# Designing a minibinder against a thioesterase domain

The target is a thioesterase domain-containing protein, possibly just one domain of it: MSTSSFEQLILQCRQNSDFAPLLESIPYARLIGMRCLQLGEDVIFHLPAARDNIGNPTLPALHGGVIAGFMEHAAMLHLLMFMDMPHLPKIIDFSIDYLRAGHFRDTYAQCQVWRQGRRVTNVAISAWQTTRGEPIATARAHFKVDGA

The starting design is a 63-residue minibinder: DENTSVSMTIRLVERDGEDVYRVILRVKDDDGVKIDTLYKEDFPLDNQDEVNKRMSKLFPGPF

A model of the two together, with the target as the first chain:
């Protein structure tokens, strides 16, 4: 998807107050079943419980890699939704700490931009299932945002 | 045991003149004194979506 087409898609999503088309345009977000919940001026990303995302059938528990991909894409999407992004952000560095088992349940994530530099943006991500105060994982990402 | 944690990093690094995504999965105690690498793999920088897809199948979960 070209930058111009992508920027137009984002503008349409903002006009319609509906970012579902943006998530549908991203193959991995579509693959894992990722959605978002717009709550006023806030966005919470939502990963519905889906059998294809189970990694440990005994618990059952989600794939650790799916949790990481969910949180990384939440950060990228947050930048696309709320910042002037003429280019797709490119991941430079992503770090995740797994704090609790990600059981077979709906999972949520929310992002905070810690620093927006001219070339690099730092995003913190928290993911939880039952209680926001008890996250299953926390992550930090650095994105290249200058298009080069 | 109960005082260990699992972390994963993905980093864009250069290897032999090519950019790759380096994925490392680590286990460490709460003090960070003992750190073991459980998994390490470099992925070509061809298609980020394919890298994410492969990573989704790398391990069943941290616990």
């Amino acid at each position: 998807m070209s930058t111009s087409s992508f920027e137009q898609l984002i503008l349409q999503c903002r006009q319609n107050s509906d970012f579902a088309p943006l998530l549908e345009s991203i193959p991995y977000a579509r693959l894992i079943g990722m959605r978002c919940l717009q709550l006023g001026e806030d966005v919470i990303f939502h990963l519905p419980a889906a059998r294809d995302n189970i990694g440990n059938p005994t618990l059952p528990a989600l794939h650790g890699g799916v949790i990481a991909g969910f949180m990384e894409h939440a950060a990228m999407l947050h930048l696309l939704m709320f910042m002037d992004m003429p280019h797709l952000p490119k991941i430079i560095d992503f770090s995740i700490d797994y704090l609790r088992a990600g059981h077979f349940r709906d999972t949520y994530a929310q992002c905070q931009v810690w620093r927006q530099g001219r070339r690099v943006t730092n995003v913190a991500i928290s993911a939880w299932q039952t209680t926001r105060g008890e996250p299953i994982a926390t992550a930090r990402a650095h994105f290249k945002v200058d298009g080069a | 045991d109960e005082n260990t944690s699992v972390s994963m990093t993905i980093r864009l690094v250069e290897r032999d003149g090519e950019d790759v995504y380096r994925v490392i999965l680590r286990v460490k105690d709460d003090d960070g004194v003992k750190i073991d690498t459980l998994y390490k793999e470099d992925f070509p920088l061809d298609n980020q979506d394919e890298v994410n897809k492969r990573m989704s199948k790398l391990f069943p979960g941290p616990f």

The site combines an exposed target strand, K90 to Y98, with neighboring helices and loops. The binder's first strand pairs with that strand through backbone hydrogen bonds. Its helix lies against target Y28 and L31, and its tail reaches target G55, N56 and H63.

All structures and effects described here are computed predictions, not measurements. Each trial makes a few replacements in the incumbent, the best design so far. Replacements always refer to the binder.

## The helix and the tail

Trial 1 makes S5T, N52H and F63Y. Binder S5 has no steady contact, N52 rests against target Y28, and F63 against target Y98. The modeled complex suggests that these replacements tighten binding, and all three enter the incumbent. T5 meets target D97, while Y63 hydrogen-bonds to target N56 and L99 and lies along R100 and A101. H52 keeps target Y28, adds G69 and H73, and hydrogen-bonds to E72. Histidine's polar ring plausibly suits this aromatic and acidic patch, though the credit cannot be divided.

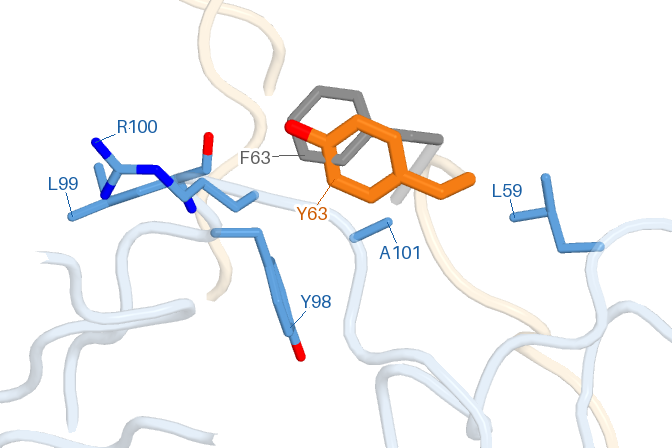
F63Y, with the old side chain in gray, the new one in orange, and target L59, Y98, L99, R100 and A101 in blue. These views use one predicted model apiece and draw its polar contacts as dashes; the text counts only contacts that most of the models share.

Trial 2 combines Y21S, Q48G and K53F. Binder Y21, on the second strand, leans on target I91 and hydrogen-bonds to its backbone. In the helix, Q48 contacts target E72 and I91, and K53 meets target Y28 and L31. When these replacements are introduced, predicted binding is greatly weakened. The binder cannot be placed reliably, perhaps because serine and glycine leave target I91 uncovered.

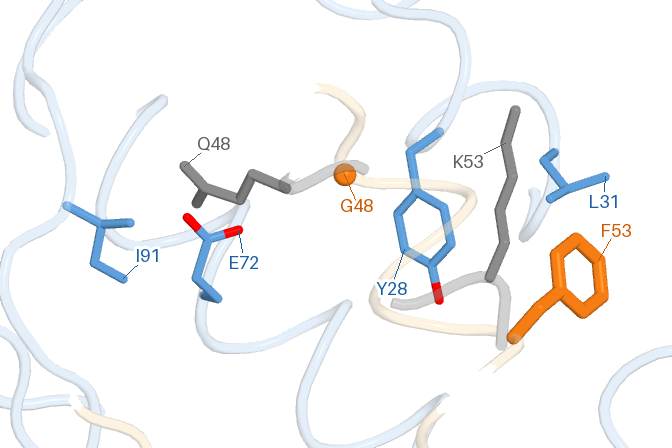
K53F and Q48G, with target Y28, L31, E72 and I91.

## Along the paired strands

Trial 3 pairs M8L with N47L. Binder M8 touches target I96 and pairs with its backbone, while N47 sits in a loop without a steady partner. The variant shows much poorer predicted binding. L8 keeps methionine's contacts and L47 gains none, though binder S7 and Q48 lose their hold on target D97 and I91, respectively. Branched leucine may fit less well than slender, flexible methionine.

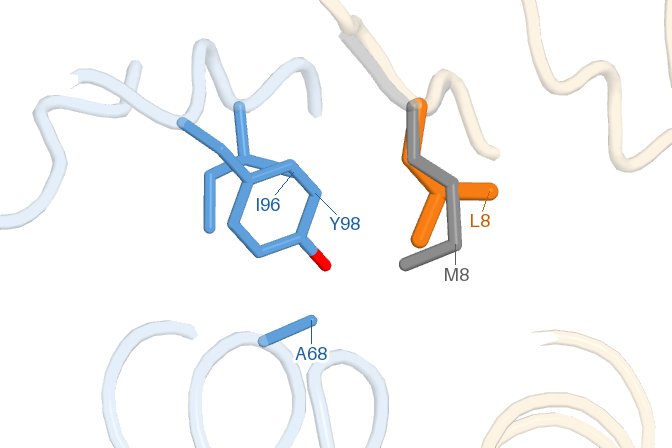
M8L, with target A68, I96 and Y98.

Trial 4 makes L12S and K57F. Binder L12 meets target I92 through both backbone and side chain, and K57 grazes target H63. Were the binder to take on both, the expected result would be a large loss of binding. S12 keeps only the backbone pairing, and F57 finds no steady contact. Small, polar serine is probably a poor partner for a greasy isoleucine.

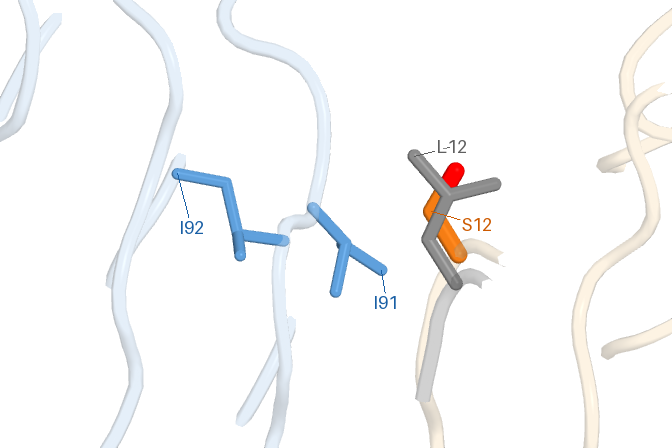
L12S beside target I91 and I92.

Trial 5 tries Y21F and P60Y. Binder Y21 hydrogen-bonds to the backbone of target I91, while tail residue P60 sits against target G55 and bonds to G64 through its backbone. The pair probably impairs binding severely, according to the prediction, and no dependable pose emerges. Losing tyrosine's hydroxyl could be responsible, as could trading a compact proline for a bulky ring.

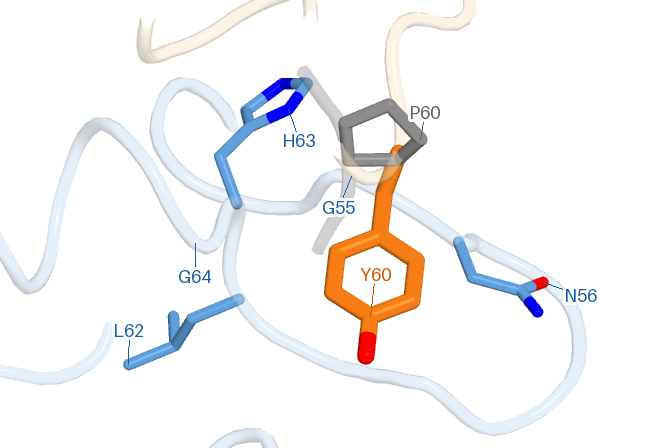
P60Y among target G55, N56, L62, H63 and G64.

Trial 6 joins M8L, opposite target I96, to K53D, where lysine lies across target Y28 and L31. The combination weakens predicted binding. L8 retains its contacts, but D53 only skims its neighbors. Aspartate lacks lysine's long hydrocarbon stem, which may be what suits this nonpolar surface.

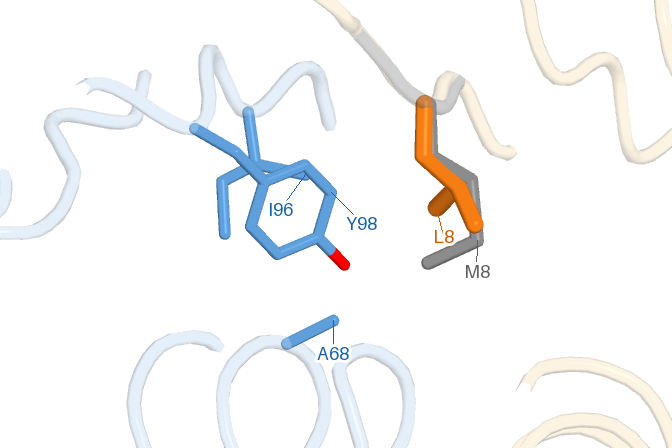
M8L near target A68, I96 and Y98.

Trial 7 makes V6Y and Q48H. Binder V6 pairs with and rests against target Y98, while Q48 hydrogen-bonds to target E72 and touches I91. The modeled complex suggests essentially no change in binding, so the incumbent stays. Y6 preserves valine's contacts, and H48 has no steady ones. Glutamine's contacts seem dispensable here, unless the two replacements offset each other.

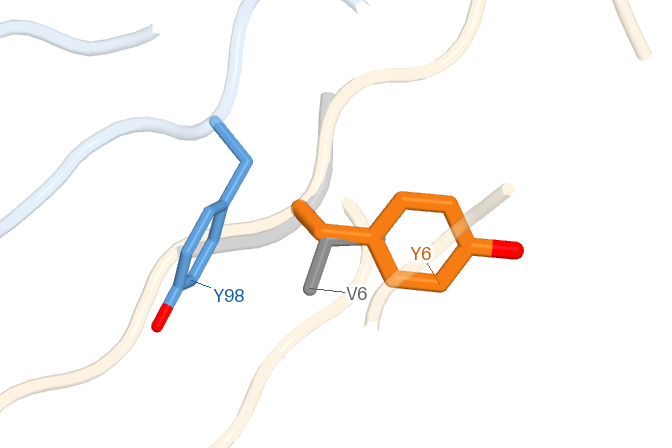
V6Y beside target Y98.

## The helix face and the target's loops

Trial 8 combines Q48T, facing target E72 and I91, with Y63F, where tyrosine contacts target N56 and L99 to A101. When both are introduced, predicted binding is improved, and this becomes the incumbent. T48 keeps glutamine's partners, and F63 returns to target Y98. Binder H52 now reaches target A68, and binder S56 hydrogen-bonds to the backbone of target V66 instead of to Y28. The helix may be seated better, through either replacement.

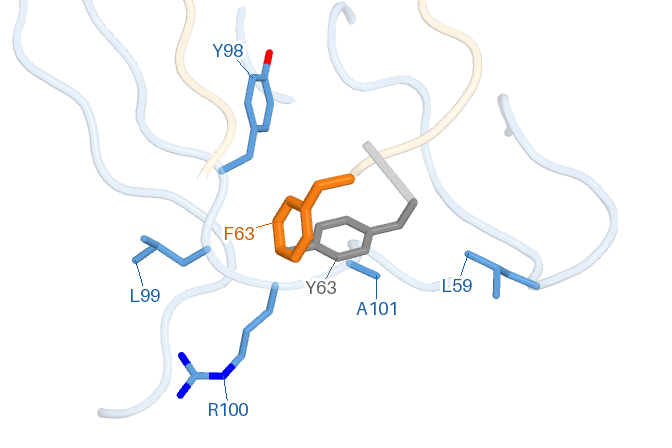
Y63F, with target L59, Y98, L99, R100 and A101.

Trial 9 makes T48Q and H52N. Both old residues hydrogen-bond to target E72, and H52 also covers target Y28, A68 and G69. The variant shows far poorer computed binding. Q48 now only brushes target E72 and I91, and N52 keeps just target Y28. Since glutamine held its contacts earlier alongside H52, the histidine may help position this whole stretch of helix.

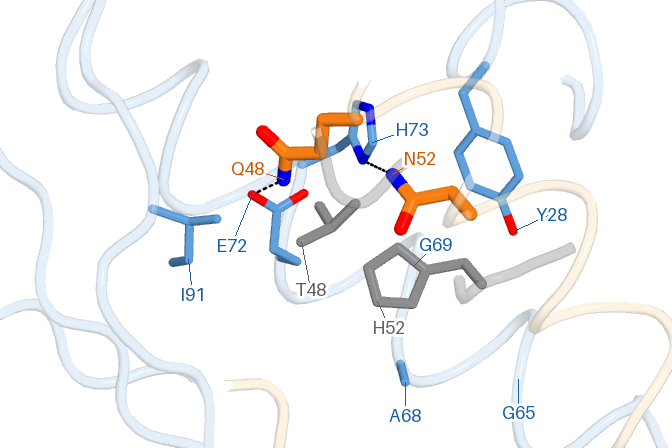
H52N and T48Q, with target Y28, A68, G69, E72 and I91.

Trial 10 tries V6R and P60S. Binder V6 lies against target Y98, while P60 touches target G55 and now shares a backbone hydrogen bond with N56. Were the binder to adopt them, predicted binding would stay about the same, and neither is kept. R6 retains the backbone pairing, and S60 still meets target G55. Position 6 seems to contribute mainly through its backbone.

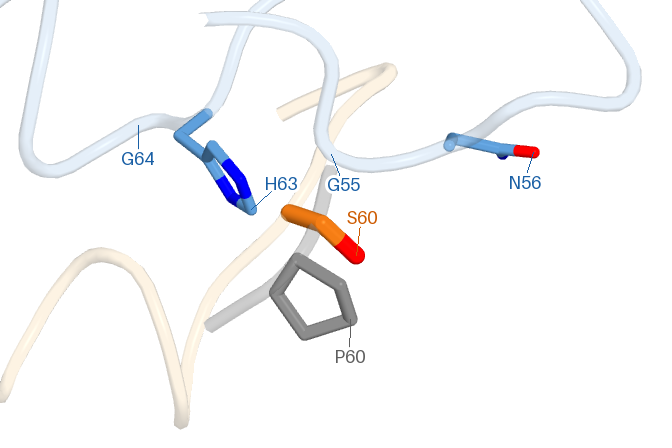
P60S among target G55, N56, H63 and G64.

Trial 11 brings together L12S, H52K and F59H. Binder L12 covers target I92, H52 spans the patch around target E72, and F59 lightly touches target H63 and G64. The set is predicted to impair binding sharply, leaving no trustworthy pose. Lysine could in principle pair with glutamate, but the effect of each replacement cannot be separated here.

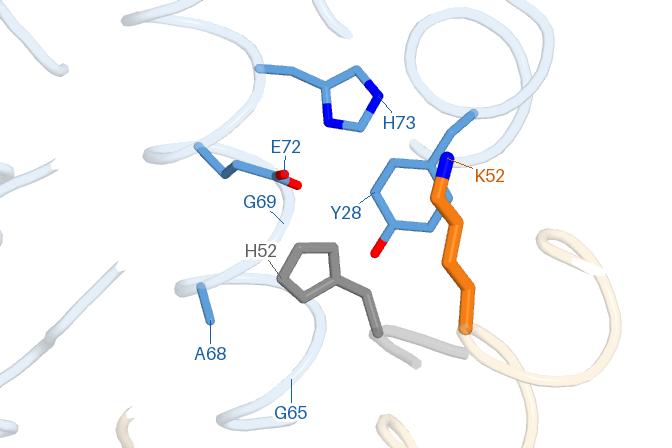
H52K, with target Y28, G65, A68, G69, E72 and H73.

## The binder's sheet and its neighbors

Trial 12 makes M8L, R11V and G61T. Binder M8 meets target I96, R11 forms a salt bridge with target D93, and G61 grazes target N56 and L62. Together they greatly weaken modeled binding. T61 gains hydrogen bonds to the backbone of target L62, while V11 touches target D93 without pairing with its charge. The lost salt bridge, the leucine, or both may outweigh the new bonds.

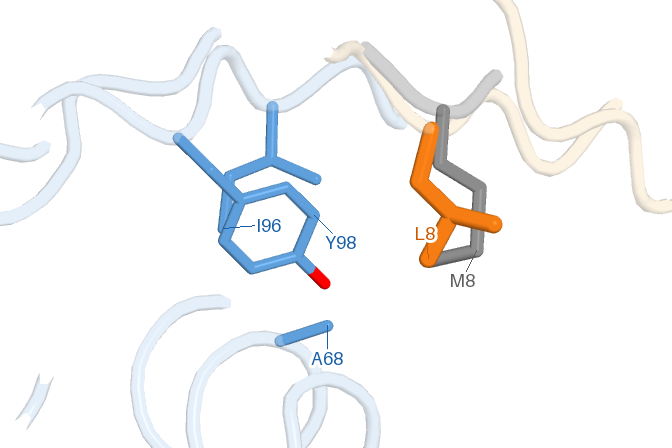
M8L alongside target A68, I96 and Y98.

Trial 13 combines V6A, M8L and H52N, at positions facing target Y98, I96 and the E72 patch, respectively. The modeled complex suggests much looser binding than the incumbent's. A6 and L8 keep their strand contacts, but N52 reaches only target Y28, and binder T48 lets go of target E72 and I91. This echoes trial 9, again suggesting that histidine supports its neighbor.

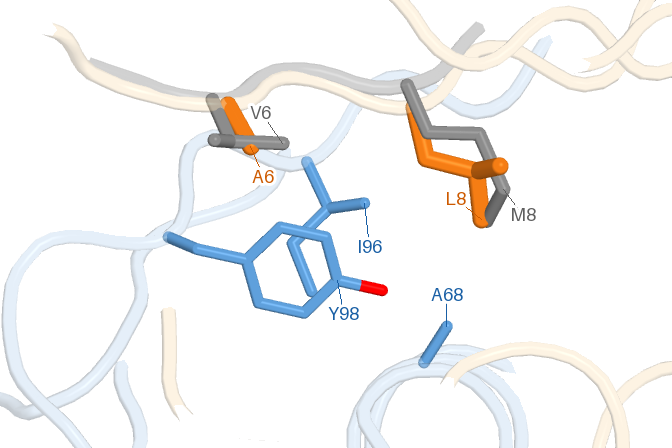
M8L and V6A, with target A68, I96 and Y98.

Trial 14 makes I35V in the binder's third strand and V51I in its helix. Neither old residue has a steady target contact. When the pair is introduced, predicted binding is improved, and both join the incumbent. The new side chains also stay off the target, although binder P62 gains contact with target N56, and binder F63 with target G64. Internal repacking is a possible cause, but direct contacts do not explain the gain.

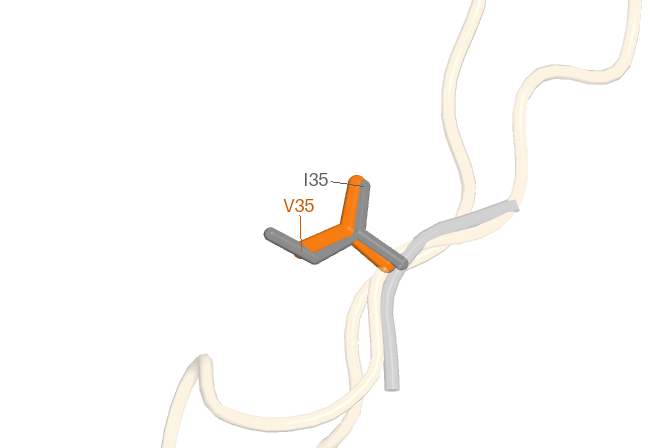
I35V, with no target residue close enough to be drawn.

Trial 15 tries Y21R and T48K. Both old residues touch target I91, with Y21 bonding to its backbone and T48 to target E72. The variant shows much poorer predicted binding and has no reliable placement. Long, positively charged side chains may be ill suited to target I91 and the adjacent K90.

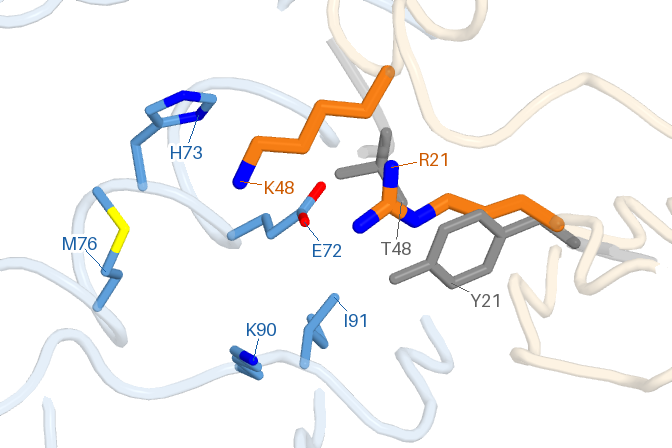
T48K and Y21R, with target E72, H73, M76, K90 and I91.

## Across strand, helix and tail

Trial 16 pairs M8L, opposite target I96, with T48Y, opposite target E72 and I91. Were the binder to take these on, a large loss of binding would be expected. Both positions keep their partners, but binder D49 loses target Y28 and H73, and binder H52 trades target A68 for H73. Either new side chain might be nudging the helix.

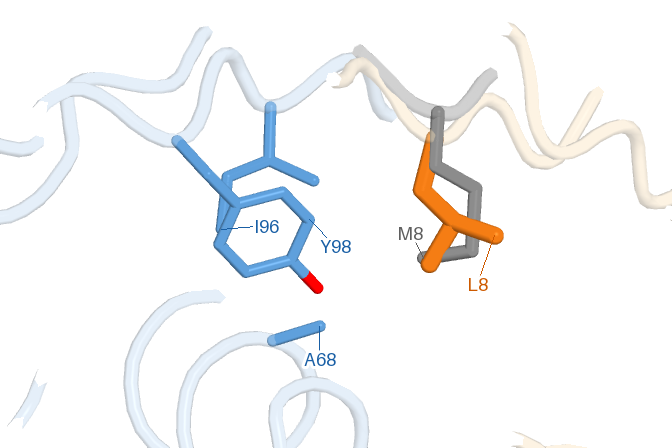
M8L next to target A68, I96 and Y98.

Trial 17 makes M8L and S56M. Binder M8 rests on target I96, while S56 contacts target H63 and hydrogen-bonds to the backbone of V66. By the prediction, the pair probably impairs binding heavily. M56 touches target V66 without serine's hydrogen bond, binder T48 loses its contacts, and binder R11 its salt bridge. Extra bulk may displace the helix, though M8L clouds that reading.

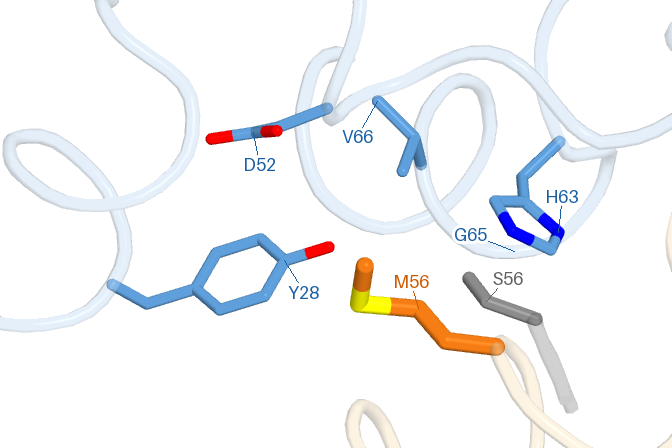
S56M among target Y28, D52, H63, G65 and V66.

Trial 18 makes M8L and M55L, replacing the methionine against target I96 and another that just reaches target G65. These replacements strongly weaken predicted binding. Both leucines reproduce the old contacts, so the contacts offer no explanation. The recurrence of M8L points toward a subtler problem of shape.

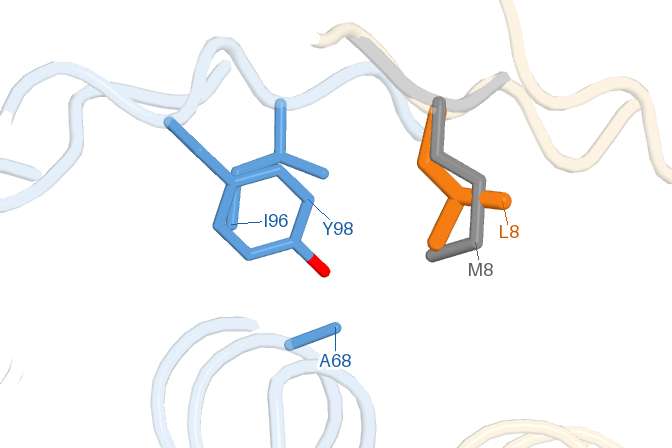
M8L, shown with target A68, I96 and Y98.

Trial 19 combines Y21V and G61A. Binder Y21 holds target I91, and the backbone of G61 now hydrogen-bonds to target N56. The modeling suggests far looser binding, with no dependable pose. Valine lacks tyrosine's reach and hydroxyl, and alanine may restrict a bend that glycine permits.

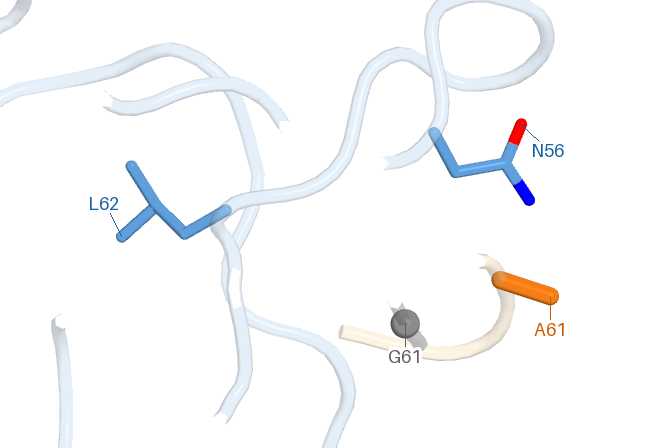
G61A, with the variant laid onto the earlier design's pose, beside target N56 and L62.

## The whole interface

The best design is the incumbent from trial 14: DENTTVSMTIRLVERDGEDVYRVILRVKDDDGVKVDTLYKEDFPLDNTDEIHKRMSKLFPGPF

It carries S5T, I35V, Q48T, V51I and N52H. Its interface is confidently modeled, and it is predicted to bind far better than the starting design.

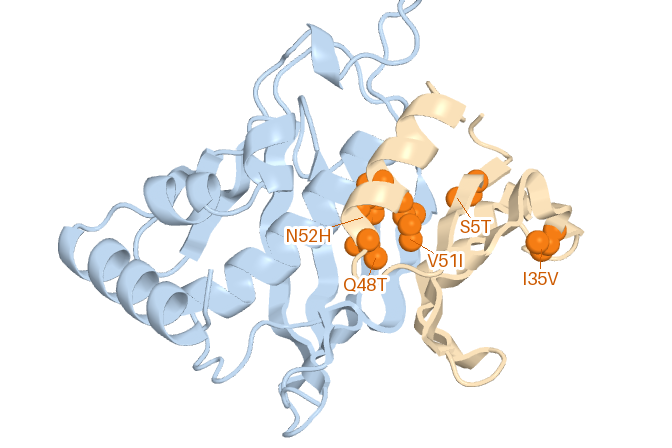
The final complex, with the target in pale blue, the binder in pale orange, and side chains that differ from the start as orange spheres.

The predictions favor a binder strand whose positions 6, 8, 10 and 12 pair with target Y98, I96, F94 and I92. Position 6 appears tolerant. The favored design has flexible methionine at 8, hydrophobic residues at 10 and 12, and arginine at 11 opposite target D93. Tyrosine at 21 offers target I91 both a ring and a hydrogen bond.

On the binder's helix, the predictions favor threonine at 48 and histidine at 52, both hydrogen-bonding to target E72. They are accompanied by a long side chain at 53 over target Y28 and L31, and a small hydroxyl-bearing one at 56. In the tail, phenylalanine at 63 lies against target Y98.

The clearest things to avoid are leucine at 8, serine at 12, a return to asparagine at 52, and loss of tyrosine at 21. None was tested alone, but every trial that introduced one lowered predicted binding, and every variant without Y21 lost a reliable pose.